Interviewer: The target is flagellar protein FlgN from Agromyces atrinae.

Target sequence: MAIMMTDDGGGLAAQLDLLPRRQAALDERVIPAIARLLDDVRTQGTALIPGVHGSWWHSPSRVEYAGGLVELRARVLELEERLSAAHRDAITERAAIEREIEAIAAWSAARVSS

Starting binder: MLKEIIKSYNKLKEQILKNLNSSDEQDRKFLQEQLKGIDNGTELGEKYGNPDDPSSDGGSIFREAFSEVAEKLEK

A model of the two together, with the target as the first chain:
Amino acid sequence: MAIMMTDDGGGLAAQLDLLPRRQAALDERVIPAIARLLDDVRTQGTALIPGVHGSWWHSPSRVEYAGGLVELRARVLELEERLSAAHRDAITERAAIEREIEAIAAWSAARVSS
Amino acid sequence: MLKEIIKSYNKLKEQILKNLNSSDEQDRKFLQEQLKGIDNGTELGEKYGNPDDPSSDGGSIFREAFSEVAEKLEK
């Protein structure tokens, strides 16, 4: 369904019902959930990815462990990047919904104006 | 993606445990510190990645939000 509707009555009523519900979902569930997980990843990132210290080079398993640690760091960094993108997308969508609601309200007020 | 990160933490944990008996005190100290970081990471990953755990923070709200977030992460 296109965001812009040519059917003024039916399309407007659907938007007035759908948009506030979608905005509330973003405000109450989606944005806070992304923000909390992103915060945890950023603040505990060092604790999530143990540092590699060179003091244990005696083990033949060191190369395999170091490679696994590099791979884990890459996965956590990718998670952070995708969470940041999802967070920005959700905030952008919420702002767009707010503008659509305001535009509908202004249009409705103009229709009723004396 | 969270399940894959948890699997990576568990794989590293197994490698640490294999080498914990390997020898000198300095190496064992290093591996024990690595294990603390690994355990912290797996605990956090399970908090957000286990929708069936009733003790999870966020409960039903986080489970619903994680579904939508997971779709955004699949890109």
């Amino acid at each position: 369904m296109a965001i812009m509707m040519t059917d003024d009555g039916g399309g407007l009523a659907a938007q007035l019902d759908l948009l506030p519900r979608r905005q509330a979902a973003l405000d109450e569930r989606v944005i806070p959930a992304i923000a909390r997980l992103l915060d945890d990843v950023r603040t505990q990132g060092t604790a999530l990815i143990p540092g590699v210290h060179g003091s244990w080079w005696h083990s033949p398993s060191r190369v395999e462990y170091a490679g696994g640690l590099v791979e884990l760091r890459a996965r956590v960094l990718e998670l952070e990047e995708r969470l940041s993108a999802a967070h920005r997308d959700a905030i952008t969508e919420r702002a767009a919904i707010e503008r659509e609601i305001e535009a509908i309200a202004a249009w409705s007020a103009a229709r009723v104006s004396s | 993606m969270l399940k894959e990160i948890i699997k990576s933490y568990n794989k590293l944990k197994e490698q640490i445990l294999k080498n914990l008996n390997s020898s000198d005190e300095q190496d064992r100290k290093f591996l024990q510190e690595q294990l603390k970081g690994i355990d912290n990471g797996t605990e956090l990953g399970e908090k957000y990645g286990n929708p069936d755990d009733p003790s999870s923070d966020g409960g039903s709200i986080f489970r619903e939000a994680f579904s939508e977030v997971a779709e955004k992460l699949e890109k």

Designer: All the structures and binding outcomes here come from computation, and none is a measurement.

Interviewer: What does Q34->F, in the binder's second helix, do?

Designer: It is predicted to diminish binding sharply. The glutamine lies against target P50 and Y65 and hydrogen-bonds to Y65. With phenylalanine, no reliable bound arrangement emerges, perhaps because the rigid ring is too bulky here. The starting design remains our template, the best so far.

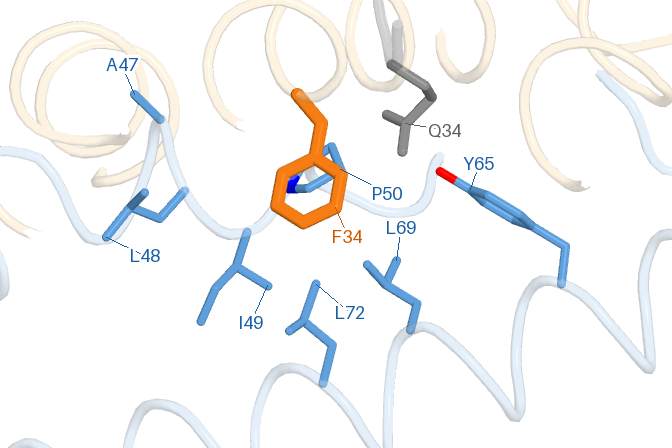
Q34->F overlaid on the earlier pose near target P50 and Y65, with the old side chain gray, the new one orange and target residues blue. In every panel, a dashed line is a polar contact in that particular model; the text goes by what most predictions agree on, which may be fewer bonds.

Interviewer: And Y48->L, in the same helix?

Designer: Predicted binding is essentially unchanged. Leucine keeps the tyrosine's contact with target L37 but gives up its hydrogen bond to D40, so that bond seems dispensable. The template keeps Y48.

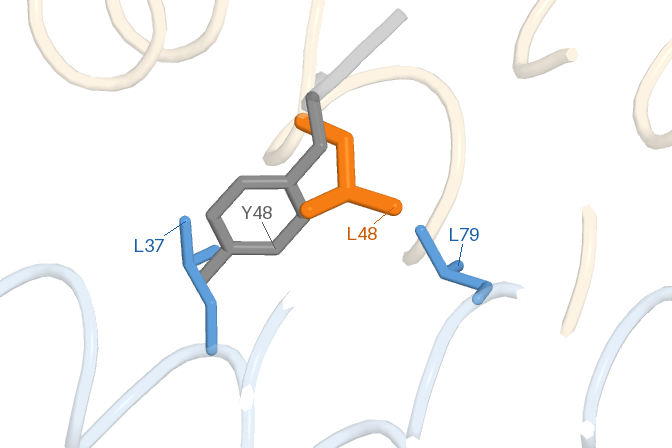
Y48->L with target L37 and L79.

Interviewer: What about L12->N in the first helix?

Designer: Predicted binding is reduced, so L12 stays. The leucine nestles among target Y65, G68, L69 and L72, while the variant has no dependable placement. A polar amide probably suits this largely hydrophobic patch poorly.

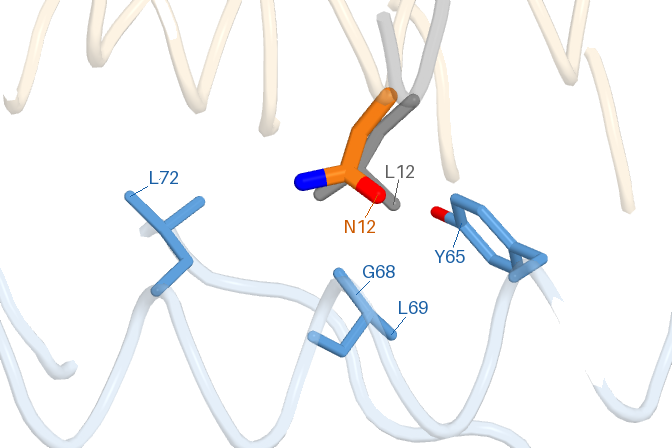
L12->N with target Y65, G68, L69 and L72.

Interviewer: How does F62->E, in the third helix, fare?

Designer: It is predicted to boost binding and enters the template. The phenylalanine rests against target R36, whereas glutamate makes no lasting contact. A negative charge might suit this arginine-bearing region, but the contacts don't explain the gain.

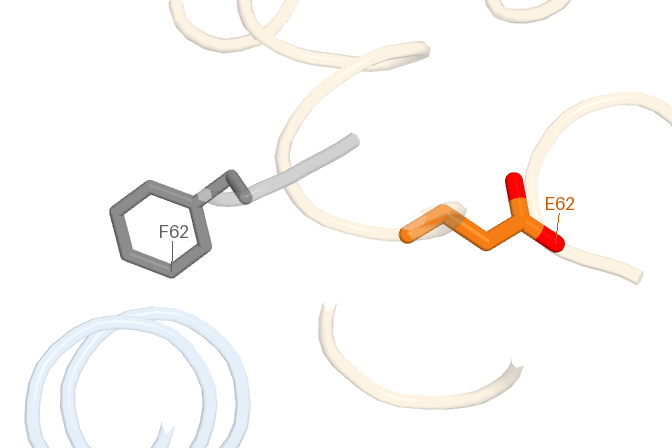
F62->E, with no target residue near enough to be drawn.

Interviewer: Back in the first helix, what comes of Q15->I?

Designer: Predicted binding is improved, and we carry it forward. In the template, the glutamine only grazes target E64 and Y65. Isoleucine packs against both, plausibly burying more nonpolar surface. Binder Q34 also gains a hydrogen bond to the backbone of target P50.

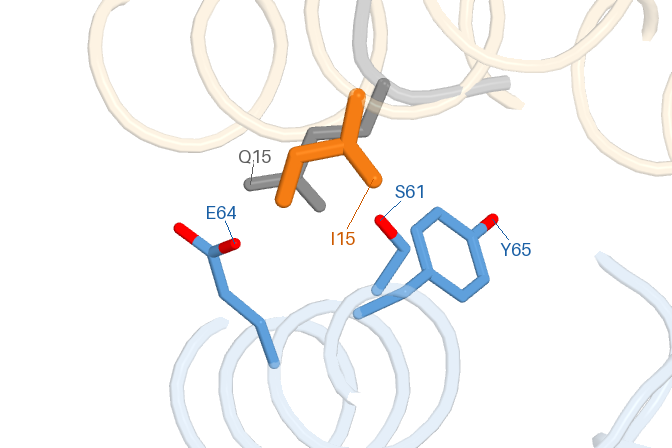
Q15->I with target S61, E64 and Y65.

Interviewer: And the charge reversal E4->K in that helix?

Designer: It makes little difference to predicted binding, and E4 stays. The glutamate forms a salt bridge with target R75, and lysine lies against that arginine despite their like charges. Perhaps water screens the pair enough that charge matters little.

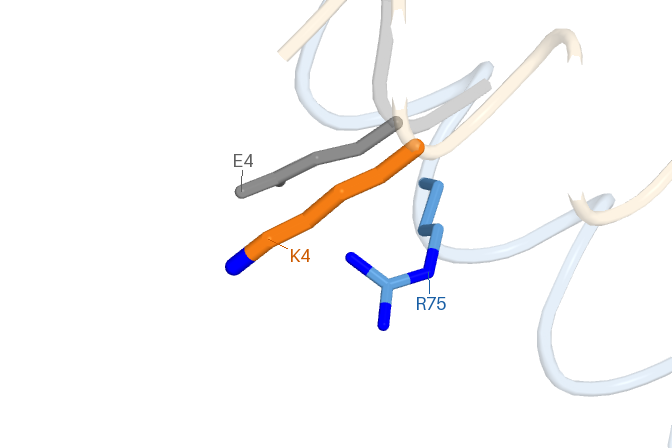
E4->K with target R75.

Interviewer: What happens with N19->E/G45->Y/E74->D?

Designer: Together they are predicted to boost binding, and all three join the template. In the first helix, E19 keeps the asparagine's contact with target W57 and hydrogen bond to S61, and adds a bond to S59. In the second, Y45 reaches target L79, where glycine had no steady contact. Position 74, in the fourth, just brushes target R82 either way. The added bond and the aromatic packing could both help, but this round cannot separate them.

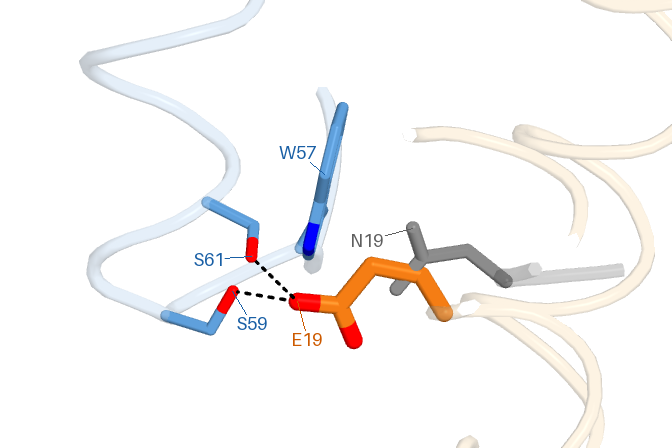
N19->E with target W57, S59 and S61.

Interviewer: What does the smaller side chain of I16->V do in the first helix?

Designer: Predicted binding holds about level. Isoleucine touches target W57 and Y65, and valine reaches only Y65, suggesting that this W57 contact is expendable. The template retains I16.

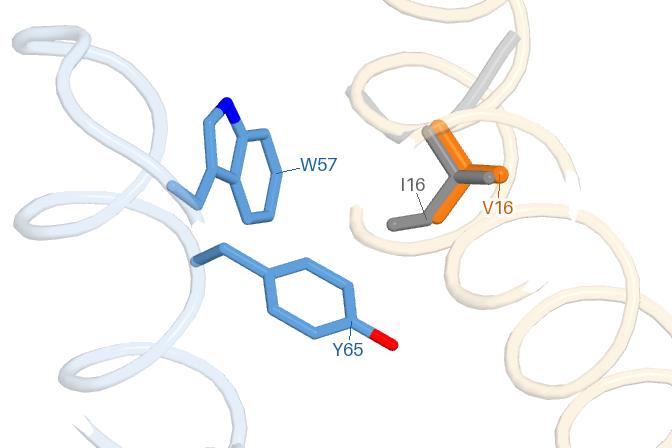
I16->V with target W57 and Y65.

Interviewer: And the combination I16->V/F30->V/Y45->D?

Designer: Predicted binding is greatly reduced, so none is kept. In the second helix, F30 covers target V52, S55 and W57, whereas V30 touches only W56. D45 loses the tyrosine's contact with target L79, and binder L2 slips off target L37 and L79. Since I16->V alone is tolerated, I suspect the loss of one or both aromatic rings, though the substitutions could also interact.

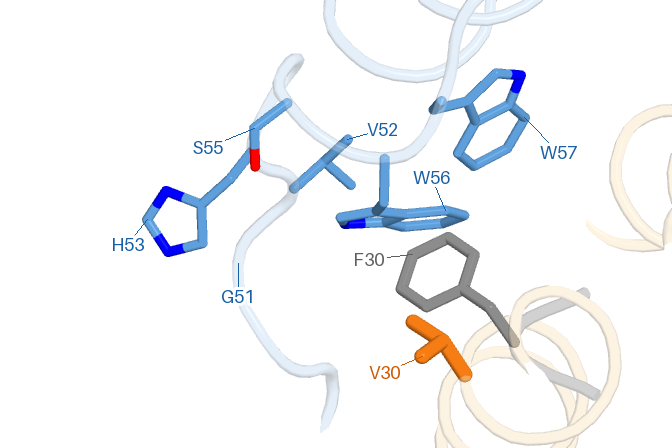
F30->V with target V52, S55, W56 and W57.

Interviewer: In the fourth helix, how about L73->I?

Designer: There is no real change in predicted binding, and L73 remains. Isoleucine loses target L79 but still meets R82 and L83 and keeps the backbone hydrogen bond to R82. The exact side-chain shape seems unimportant here.

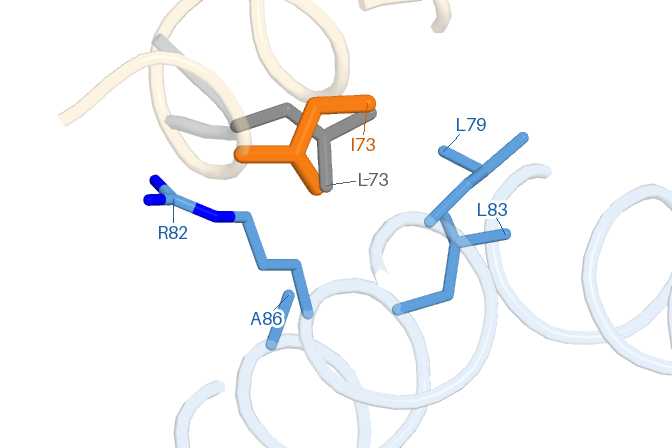
L73->I with target L79, R82, L83 and A86.

Interviewer: What follows from I5->R in the first helix?

Designer: This substitution is predicted to diminish binding severely, and we keep I5. The isoleucine fits against target R75, V76 and L79, while the arginine variant finds no convincing pose. It likely forces a long, charged side chain into a hydrophobic contact, right beside another positive charge.

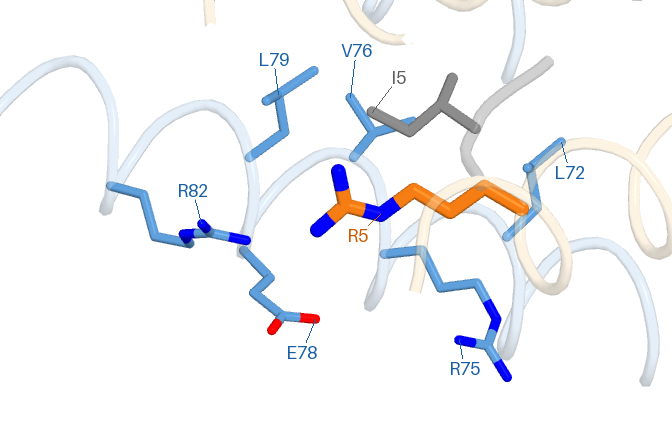
I5->R with target R75, V76, L79 and their neighbours.

Interviewer: And L31->H in the second helix?

Designer: Predicted binding is about the same. Both side chains lean on target W57, so a more polar ring can apparently serve here too. The template stays as it is.

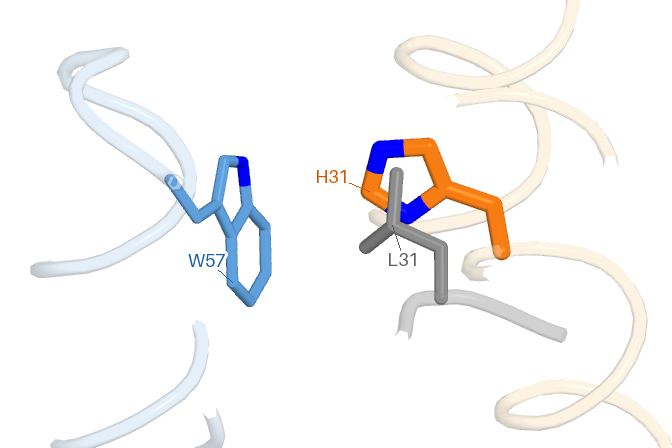
L31->H with target W57.

Interviewer: Further along that helix, what does G37->I do?

Designer: It leaves predicted binding roughly where it was, and G37 stays. Glycine hardly reaches target L48 and P50, and isoleucine packs against both. However, the hydrogen bonds from binder S8 to target R75 and binder Q34 to target Y65 disappear, which may offset the new packing.

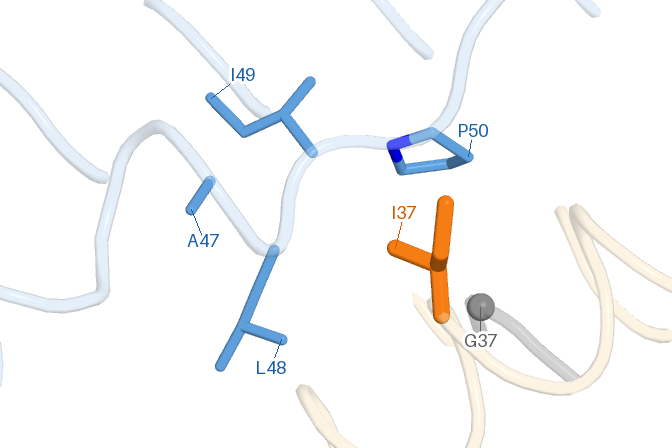
G37->I with target L48 and P50.

Interviewer: What about E68->Q in the fourth helix?

Designer: Predicted binding is effectively unchanged, so the template keeps E68. Glutamine still touches target V30 but lacks the salt bridge to R22, which appears to contribute little.

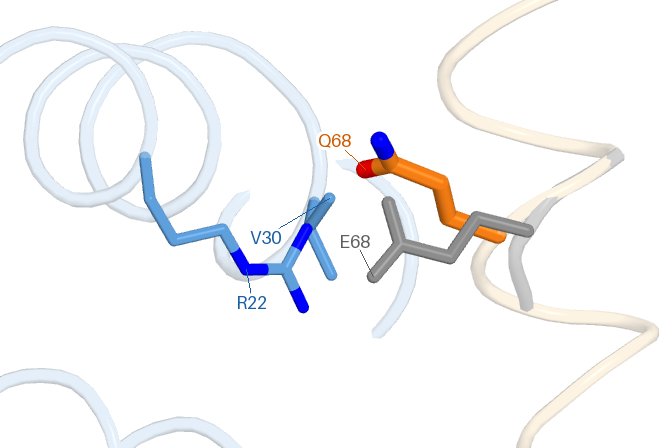
E68->Q with target R22 and V30.

Interviewer: How does Q34->L turn out in the second helix?

Designer: It is predicted to boost binding and becomes part of the template. Glutamine hydrogen-bonds to target Y65 and the G51 backbone. Leucine gives up those bonds, keeps the contact with P50 and adds V52, W56 and W57. Packing against these nonpolar loop residues probably outweighs the lost bonds. Given the phenylalanine result, size and shape seem to matter too.

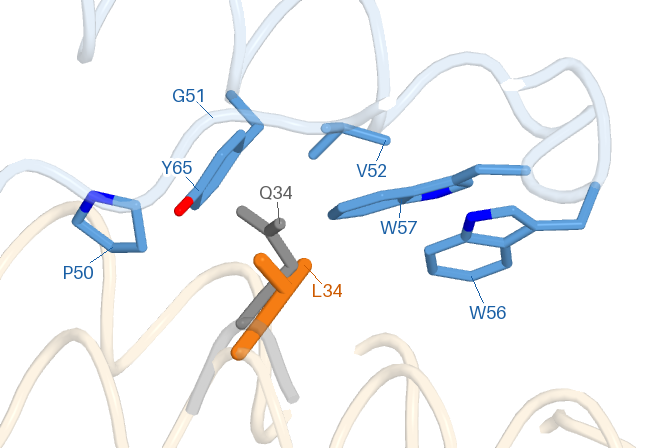
Q34->L with target P50, V52, W56, W57 and Y65.

Interviewer: And L34->Q/E68->N/L73->I?

Designer: Predicted binding shows no clear shift, and the template stands. Q34 trades leucine's loop packing for its former hydrogen bonds to target G51 and Y65. Positions 68 and 73 have no steady target contact in either this template or the variant. The contacts don't explain why undoing Q34->L costs so little in this combination, so leucine's advantage deserves some caution.

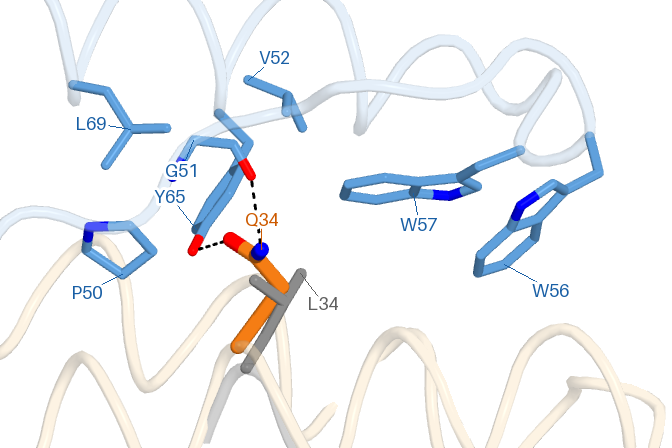
L34->Q with target P50, G51, V52, W56, W57 and Y65.

Interviewer: Which design comes out best overall?

Designer: The template carrying Q15->I/N19->E/Q34->L/G45->Y/F62->E/E74->D. Its predicted binding is greatly improved over the start, and its interface is modelled with confidence.

Final binder: MLKEIIKSYNKLKEIILKELNSSDEQDRKFLQELLKGIDNGTELYEKYGNPDDPSSDGGSIEREAFSEVAEKLDK

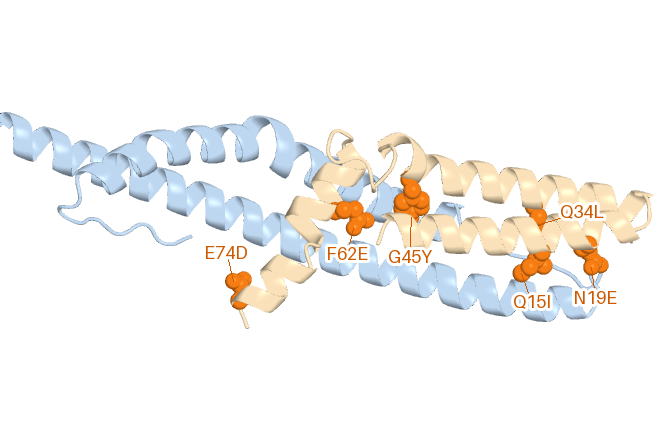
The whole final complex, with the target pale blue, the binder pale orange and side chains that differ from the start as orange spheres.

Interviewer: So what does this target want from a binder?

Designer: The predictions favor a first helix that lays hydrophobic side chains along the target's helical face: I5 against V76 and L79, L12 against Y65 and G68, and I15 against E64 and Y65. From the second helix, they favor a medium-sized aliphatic residue such as L34 against the loop residues P50, V52, W56 and W57, although glutamine remains workable.

Binder F30 by target W56, Y45 by target L79, and E19 bonding to target S59 and S61 look worth keeping, though their evidence comes only from combined substitutions. Glutamate is favored over phenylalanine at binder position 62, for unclear reasons. The salt bridges from binder positions 4 and 68 seem optional, and positions 16, 31, 37, 48 and 73 tolerate the replacements tried.

The predictions argue against arginine at binder position 5, asparagine at 12, a bulky ring at 34, and stripping the aromatic side chains from 30 and 45 together.